# Notebook: Redesigning a Nanobody Against a Clostridial ABM Domain-Containing Protein

The target is an ABM domain-containing protein from Clostridia.

Target sequence: MITILAFMKALPGKENELAEVCALLANEVKVNEKGNFMYKVHVAAADPSEFILVEKYEDEQALEIHRNTAYLKEAKVKFQTLLAVPLQLKFLNELE

Starting nanobody, the binder: QVQLVESGGGLVQPGGSLRLSCAASGFTFSSYAMGWFRQDPGKEREFVAALDDFIDSTAYADSVKGRFTISRDNAKNTLYLQMNNPKPEDTAVYYCARYLVFGDDPEQPTGTYWGQGTQVTVSS

Folding the sequences together gives this model.
Amino acid sequence: MITILAFMKALPGKENELAEVCALLANEVKVNEKGNFMYKVHVAAADPSEFILVEKYEDEQALEIHRNTAYLKEAKVKFQTLLAVPLQLKFLNELE
Amino acid sequence: QVQLVESGGGLVQPGGSLRLSCAASGFTFSSYAMGWFRQDPGKEREFVAALDDFIDSTAYADSVKGRFTISRDNAKNTLYLQMNNPKPEDTAVYYCARYLVFGDDPEQPTGTYWGQGTQVTVSS
């Protein structure tokens, strides 16, 4: 089980567009990626520009499949005009 | 089977240059972050540089910043380390590394595969 947090900061005025891109991406992951167990986008309660995506994958191969999808590559292109800072990832070890 | 094969090491003079290569096979090269580490005998491996195209991130150890450049050629499945202005303290075995996740700590990679290493010796 691989757990990843993806941290995104929307440019001012781009919050709704970023949310829409993330929602469409999450739907593609849900429909196409059997090795993905979670792909949920969250907005910080106190800051509408701060987004956190929670991702869970069965294994390394499932993550590799995700990273090679056309819809993720398309979303990444859109992120270039929507994000204030480069995407940051954090790998998590789940506690028992 | 993941394989990482380093080459291009050898003896170099201070102020010269050397380019290390790491040939990768057994995985989709473009999907992973890659890095270089180095190790002196009797010491722990030390981070040198890392690159993750997915998040547009490149990191360098302070000791090599401005002198070394990490790059990759995804068409050739090859990672490079261009070593300019090497110093005697850069003498070490250099290891290619594949990261599972680059994260916010490139010096402590998760899910790492290592090559066998290539010796770089900078004469004093």

Residues are numbered sequentially along each chain as shown. The structures and binding outcomes described here were all computed with a structure prediction model; none was measured.

## Pro109Met

The first substitution replaced Pro109 with methionine. Pro109 sits in the binder's third binding loop, CDR3, and had no steady contact with the target in the starting design. The change exchanged a rigid, compact residue for a longer, flexible, nonpolar one.

The design was predicted to bind worse than the starting design, which remained the current lead. The model gave no reliable placement for the variant, so there were no new contacts to read. Since Pro109 had touched nothing steadily, the contacts do not explain the drop.

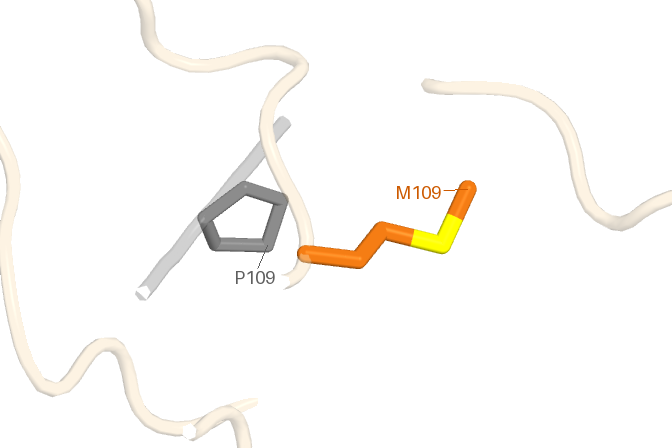
Pro109Met laid onto the earlier design's pose, with the old side chain in gray and the new one in orange; no target residue, which would be blue, is close enough to be drawn. Dashes in these pictures mark polar contacts in a single prediction; only those that persist from model to model count as bonds in the text.

## Phe102Asp + Gln108Arg

Two CDR3 positions were changed together in the starting design. Phe102, large and aromatic, became a negatively charged aspartate, and Gln108, polar but neutral, became a positively charged arginine. Neither old residue had a steady contact with the target.

The pair was computed to be favorable, and this design became the current lead. The modelled pose shifted. Asp102 now formed a salt bridge with the target's Lys90, lay against that residue, and hydrogen-bonded to the backbone of Phe91. The neighboring Gly103 gained a backbone-to-backbone hydrogen bond with Leu89. There were losses too: the binder's Ile55 gave up its contacts with Leu87 and Leu89, and Leu100 its contact with Ile2. Arg108 ended up near Lys90, a like charge. The opposite charges of Asp102 and Lys90 probably helped, but the two substitutions were not separated here, so neither can be given the credit.

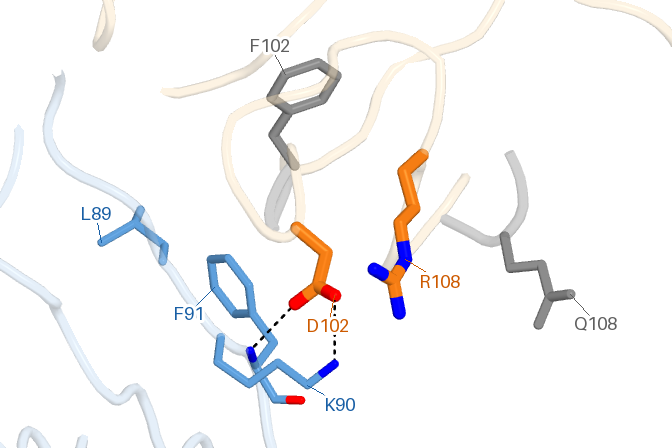
Phe102Asp and Gln108Arg, with target residues Leu89, Lys90 and Phe91 drawn.

## Thr110Val

Thr110, near the end of CDR3, rested against the target's Phe91 in the current lead. Valine is similar in size but has a methyl group in place of threonine's hydroxyl, making the side chain fully nonpolar.

This substitution was favored by the calculation and was carried forward as the new current lead. Val110 kept the same neighbor, Phe91, and no other contact changed. A likely reason is that a nonpolar side chain suits the aromatic surface of Phe91 better than one carrying a hydroxyl.

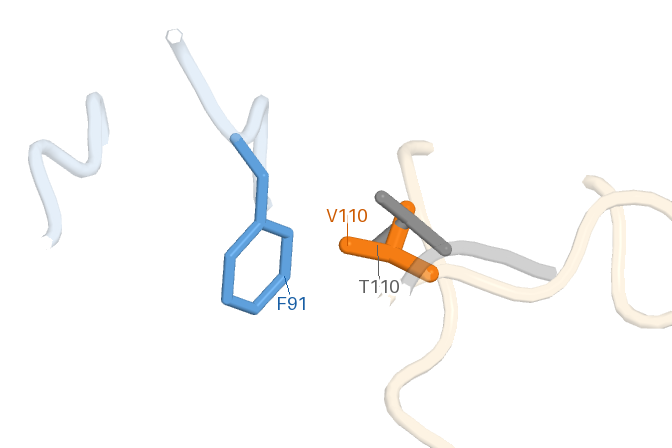
Thr110Val, with target residue Phe91 drawn.

## Ser31Asp

Ser31 lies in CDR1, beside the target helix that carries Glu64, Arg67 and Asn68. In the current lead its backbone hydrogen-bonded to Arg67, and it made a further hydrogen bond to Asn68. Aspartate is somewhat larger and adds a negative charge.

The design was predicted to bind far more weakly, and the current lead stayed in place. Asp31 kept both hydrogen bonds and also lay against Arg67, but its charge sat close to the like charge of Glu64. Nearby, Tyr32 lost its hydrogen bond and its packing with Glu64, and Leu100 lost contact with Leu63, while Ile55 regained Leu89. Repulsion between Asp31 and Glu64 is a reasonable inference for the large drop, despite the favorable charge of Arg67 next door.

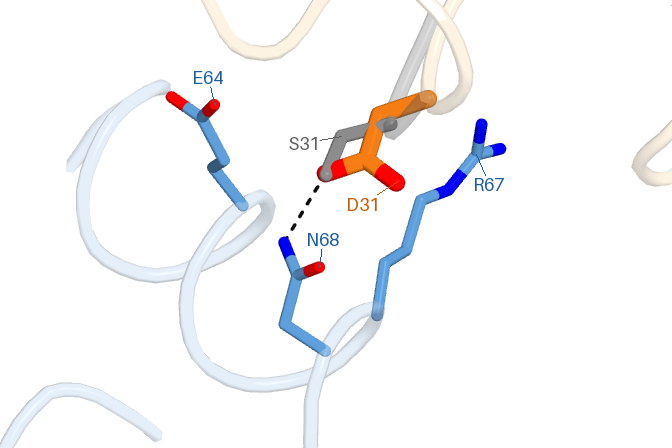
Ser31Asp, with target residues Glu64, Arg67 and Asn68 drawn.

## Asp102Ile

Attention returned to position 102, where Asp102 of the current lead held its salt bridge with Lys90, packed against Lys90 and Phe91, and hydrogen-bonded to the backbone of Phe91. Isoleucine is nonpolar and uncharged.

The substitution was strongly disfavored by the calculation, and Asp102 was retained. No dependable pose came back, so it cannot be said where Ile102 would sit. What can be said is that isoleucine's side chain can form neither a salt bridge nor a hydrogen bond, and the loss of both is the probable cause.

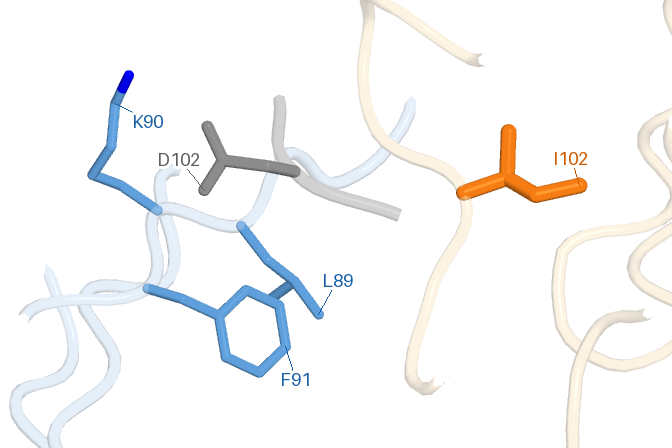
Asp102Ile laid onto the earlier design's pose, with target residues Leu89, Lys90 and Phe91 drawn.

## Ser31Trp + Leu100Phe

This design combined a CDR1 change with a CDR3 change. Ser31 still had its backbone hydrogen bond to Arg67 and its hydrogen bond to Asn68. Leu100 packed against Leu63 and Phe91, in a nonpolar part of the interface. Both replacements were aromatic and larger, tryptophan by a wide margin.

Together they underperformed badly in silico, and the current lead was unchanged. Trp31 kept the backbone hydrogen bond to Arg67 and spread over Arg67 and Lys73, but the hydrogen bond to Asn68 was gone. Phe100 held on to Leu63 and Phe91 and added Arg67. Tyr32 lost its packing on Glu60. The added bulk may have disturbed the neighboring contacts, though the pair leaves open which substitution did the harm.

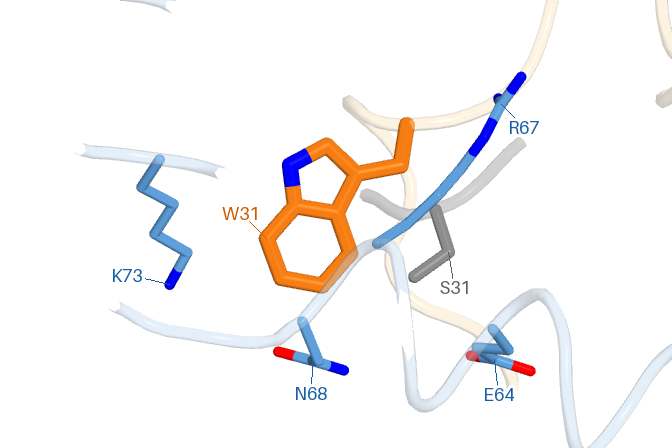
Ser31Trp, with target residues Glu64, Arg67, Asn68 and Lys73 drawn.

## Phe54Trp

Phe54 is in CDR2. In the current lead it packed against Arg67, Leu72, Lys76 and Leu89 of the target, and its backbone hydrogen-bonded to Lys76. Tryptophan is also aromatic, but larger.

The design was predicted to bind more weakly, so Phe54 stayed. Trp54 kept the backbone hydrogen bond and its packing on Arg67, Leu72 and Lys76, but lost contact with Leu89. The larger ring system may simply fit this nonpolar site less well than phenylalanine does.

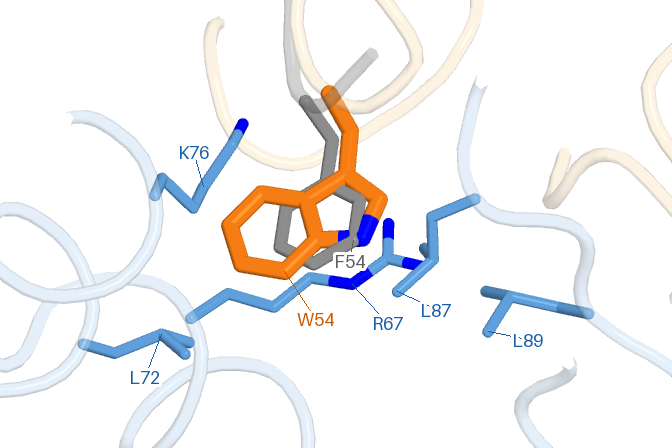
Phe54Trp, with target residues Arg67, Leu72, Lys76, Leu87 and Leu89 drawn.

## Ser31His + Asp104Glu

Here Ser31, with its hydrogen bonds to Arg67 and Asn68, became the larger histidine, while Asp104 in CDR3 became glutamate, which keeps the negative charge on a longer side chain. Asp104 had formed a salt bridge with Lys90 in the starting design, but in the current lead it only rested against Gln88.

The pair was predicted to bind much worse, and the current lead held. The model settled on no trustworthy arrangement for either new side chain. With no contacts to compare and two substitutions made at once, the cause cannot be assigned to one position or the other.

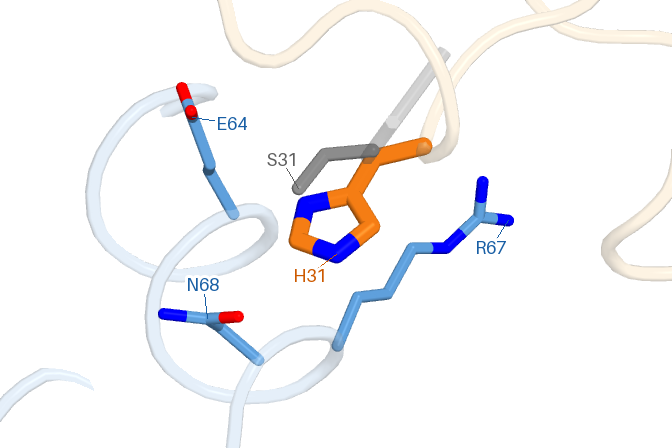
Ser31His, with target residues Glu64, Arg67 and Asn68 drawn.

## Asp104Pro

Position 104 was next changed alone. Asp104 still lay against Gln88. Proline removes the negative charge and is more rigid.

This design outperformed the current lead in silico and replaced it. Pro104 kept the contact with Gln88, and Phe54, over in CDR2, gained one with Leu87. Asp104 had no oppositely charged partner in this pose, so giving up its charge probably cost little; the contacts do not fully account for the gain.

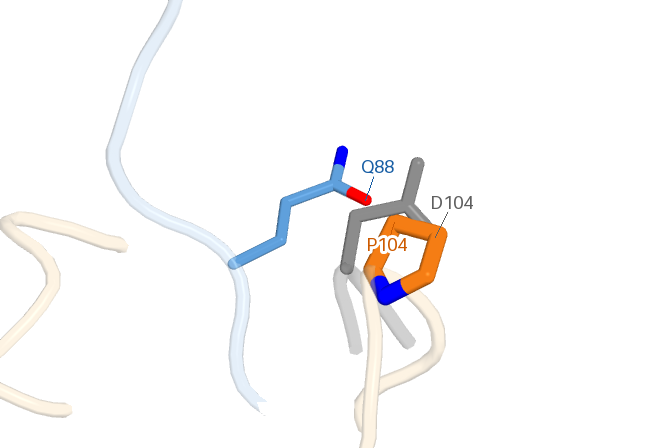
Asp104Pro, with target residue Gln88 drawn.

## Pro109Met in the New Background

The methionine substitution at position 109 was made again, this time with Asp102, Pro104, Arg108 and Val110 in place. Pro109 still had no steady contact with the target.

It was now predicted to bind better, the reverse of its result in the starting design, and was carried forward in the new current lead. Met109 made no steady contact either, so the interface does not show where the benefit came from. The plain inference is that the effect of this residue depends on the rest of the binder.

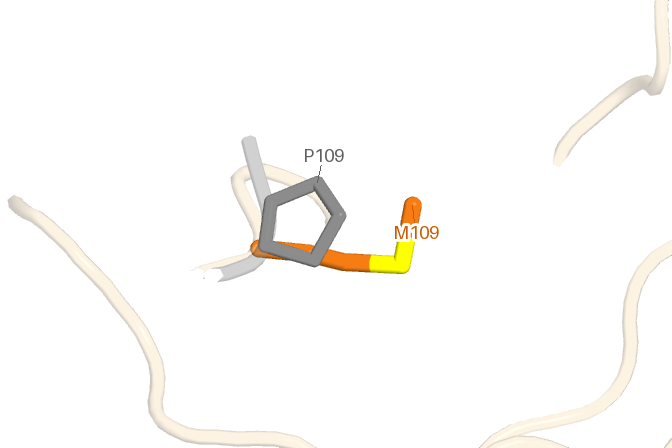
Pro109Met, with no target residue close enough to be drawn.

## Asp102Pro

Asp102 still held its salt bridge with Lys90, its packing on Lys90 and Phe91, and its hydrogen bond to the backbone of Phe91. Proline offers a small, rigid, uncharged side chain instead.

The calculation disfavored the change by a large margin, and Asp102 remained in the current lead. No convincing pose emerged. As with isoleucine, proline's side chain cannot replace the salt bridge or the hydrogen bond, which likely explains the loss.

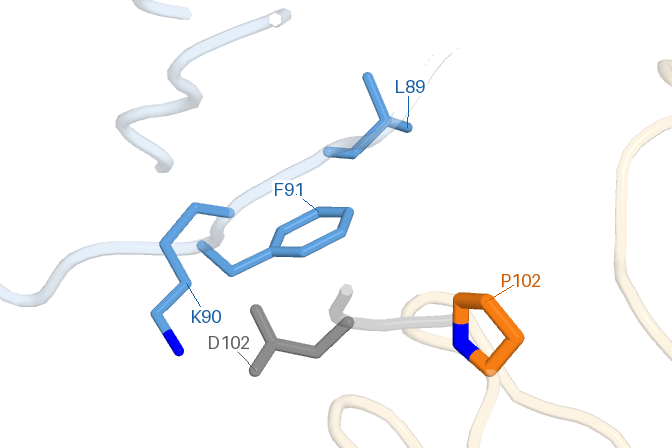
Asp102Pro laid onto the earlier design's pose, with target residues Leu89, Lys90 and Phe91 drawn.

## Asp102Thr

Threonine was a gentler test of the same position and the same set of contacts. It is polar and can hydrogen-bond, but it carries no charge.

It too was predicted to bind far more weakly, and the current lead did not change. Again the model could not place the variant with any assurance. Because threonine keeps some hydrogen-bonding ability, this result suggests that polarity alone is not enough opposite Lys90 and that the negative charge matters.

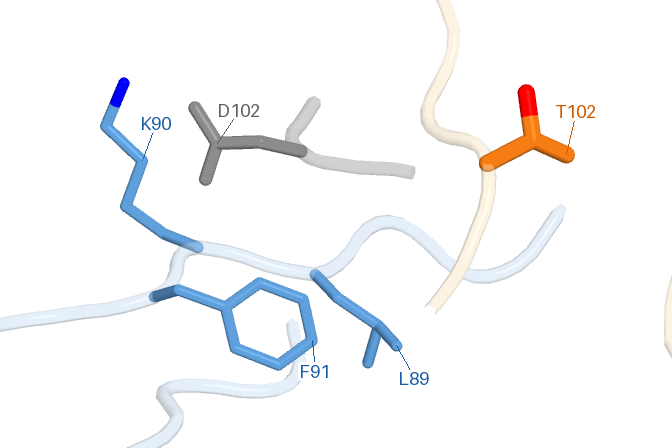
Asp102Thr laid onto the earlier design's pose, with target residues Leu89, Lys90 and Phe91 drawn.

## Ser31Ala

Ser31 was now trimmed to alanine, which removes the hydroxyl and adds neither charge nor bulk. The serine had its backbone hydrogen bond to Arg67 and its hydrogen bond to Asn68.

The predicted binding was essentially level with that of the current lead, which was kept. Ala31 retained the backbone hydrogen bond and lay against Arg67, but the hydrogen bond to Asn68 disappeared. That bond therefore appears to contribute little to the prediction.

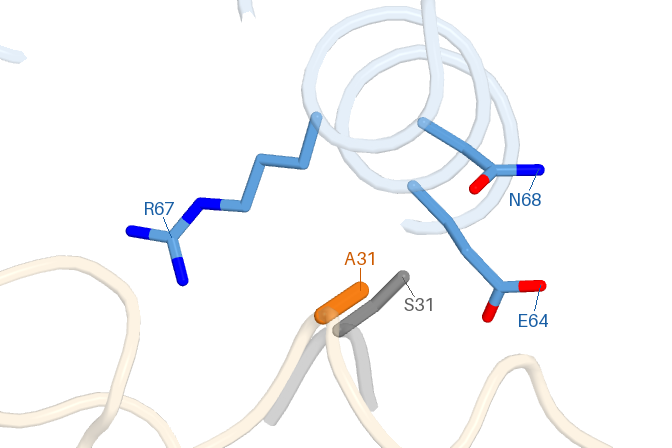
Ser31Ala, with target residues Glu64, Arg67 and Asn68 drawn.

## Phe54Val

By this stage Phe54 packed against Arg67, Leu72, Lys76, Leu87 and Leu89, with its backbone hydrogen bond to Lys76. Valine is nonpolar as well, but much smaller and not aromatic.

The design was computed to be highly unfavorable, and Phe54 was kept. No pose could be relied on. Valine probably has too little surface to cover the several residues that phenylalanine reached.

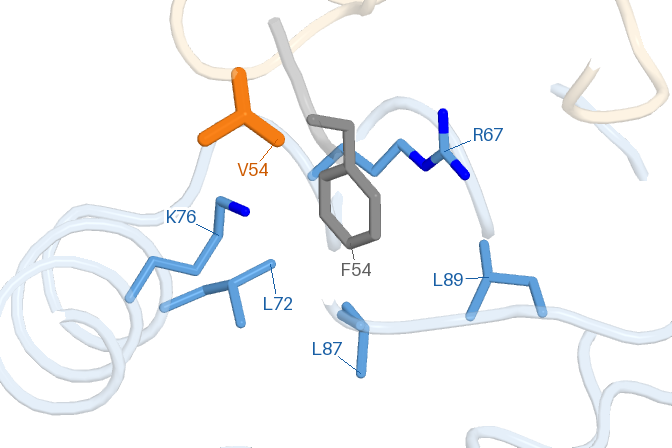
Phe54Val laid onto the earlier design's pose, with target residues Arg67, Leu72, Lys76, Leu87 and Leu89 drawn.

## Gly103Arg

Gly103, between Asp102 and Pro104 in CDR3, touched the target through a backbone-to-backbone hydrogen bond with Leu89. Arginine brings a long, positively charged side chain to a position that had none.

This substitution fell far behind the current lead in the predictions and was not kept. The variant's placement was too uncertain to interpret. Adding a positive charge near Lys90 is one plausible cause, and added bulk is another.

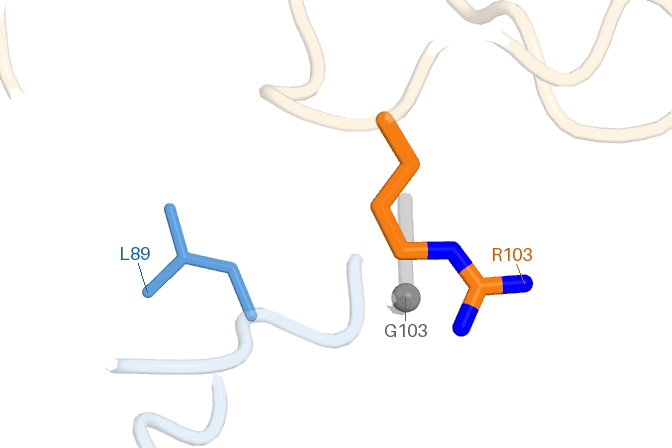
Gly103Arg laid onto the earlier design's pose, with target residue Leu89 drawn.

## Gly111Tyr

Gly111, close to the end of CDR3, made only marginal contact with the target's Glu60. Tyrosine puts a large aromatic side chain there.

The result was a much weaker predicted binder, and the current lead stood. The model again offered no firm pose. The size of the new side chain is the likeliest problem, although the slight original contact does not show what it would have disturbed.

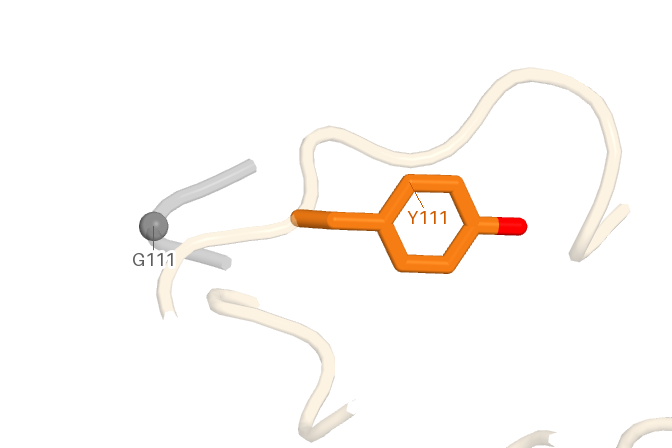
Gly111Tyr laid onto the earlier design's pose, with no target residue close enough to be drawn.

## Gly103Trp

Position 103 was tested once more, with the bulky but uncharged tryptophan. Gly103 still had its backbone hydrogen bond with Leu89.

The design was predicted to bind less tightly than the current lead, which was retained. Trp103 kept the backbone hydrogen bond and gained packing on Gln88, but Phe54 lost its contact with Leu87. Bulk at position 103 therefore seems unwelcome even without a charge.

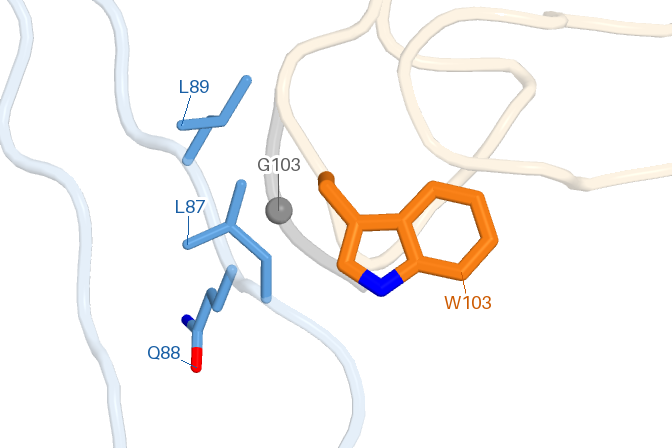
Gly103Trp, with target residues Leu87, Gln88 and Leu89 drawn.

## The Best Design

The best design overall was the one that reached Pro109Met in the new background. It carries Phe102Asp, Asp104Pro, Gln108Arg, Pro109Met and Thr110Val, and is predicted to bind far better than the starting design, with a confidently modelled interface.

Final nanobody: QVQLVESGGGLVQPGGSLRLSCAASGFTFSSYAMGWFRQDPGKEREFVAALDDFIDSTAYADSVKGRFTISRDNAKNTLYLQMNNPKPEDTAVYYCARYLVDGPDPERMVGTYWGQGTQVTVSS

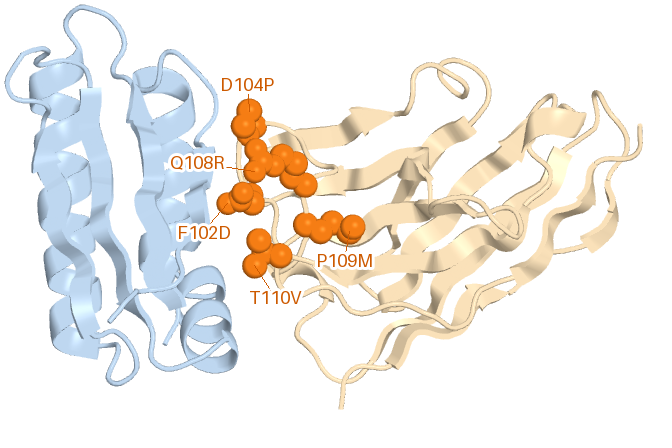
The whole final complex, with the target in pale blue, the binder in pale orange, and the side chains that differ from the start shown as orange spheres.

## What This Target Wants from a Binder

The predictions favor a negative charge opposite Lys90. Asp102 fills that role, and isoleucine, proline and threonine all fell far short there. Its arrival coincided with Gln108Arg, so the share of the first gain due to each remains unknown.

Beside it, position 103 is best left as glycine, whose backbone bonds to Leu89; both larger side chains tried there were disfavored. Tyrosine at Gly111 also did poorly. At position 110, a small nonpolar residue such as valine suits Phe91, and at position 104 proline was preferred to aspartate.

In CDR2, the nonpolar patch formed by Leu72, Leu87 and Leu89, flanked by Arg67 and Lys76, favors phenylalanine at position 54. Tryptophan was worse and valine much worse.

In CDR1, position 31 calls for something small and uncharged. Serine and alanine were about equal, while aspartate, close to Glu64, was strongly disfavored. Tryptophan and histidine also appeared in poor designs, but each came with a second substitution.

Other modelled contacts support the interface without having been tested alone: Thr28 with Glu64, Tyr32 with Glu60 and Glu64, Arg98 in a salt bridge with Glu60, and Leu100 against Leu63 and Phe91. Keeping them is the cautious choice. Finally, Pro109Met shows that a substitution disfavored in one background may be favored in another, so it can be worth retesting after the surrounding loop has changed.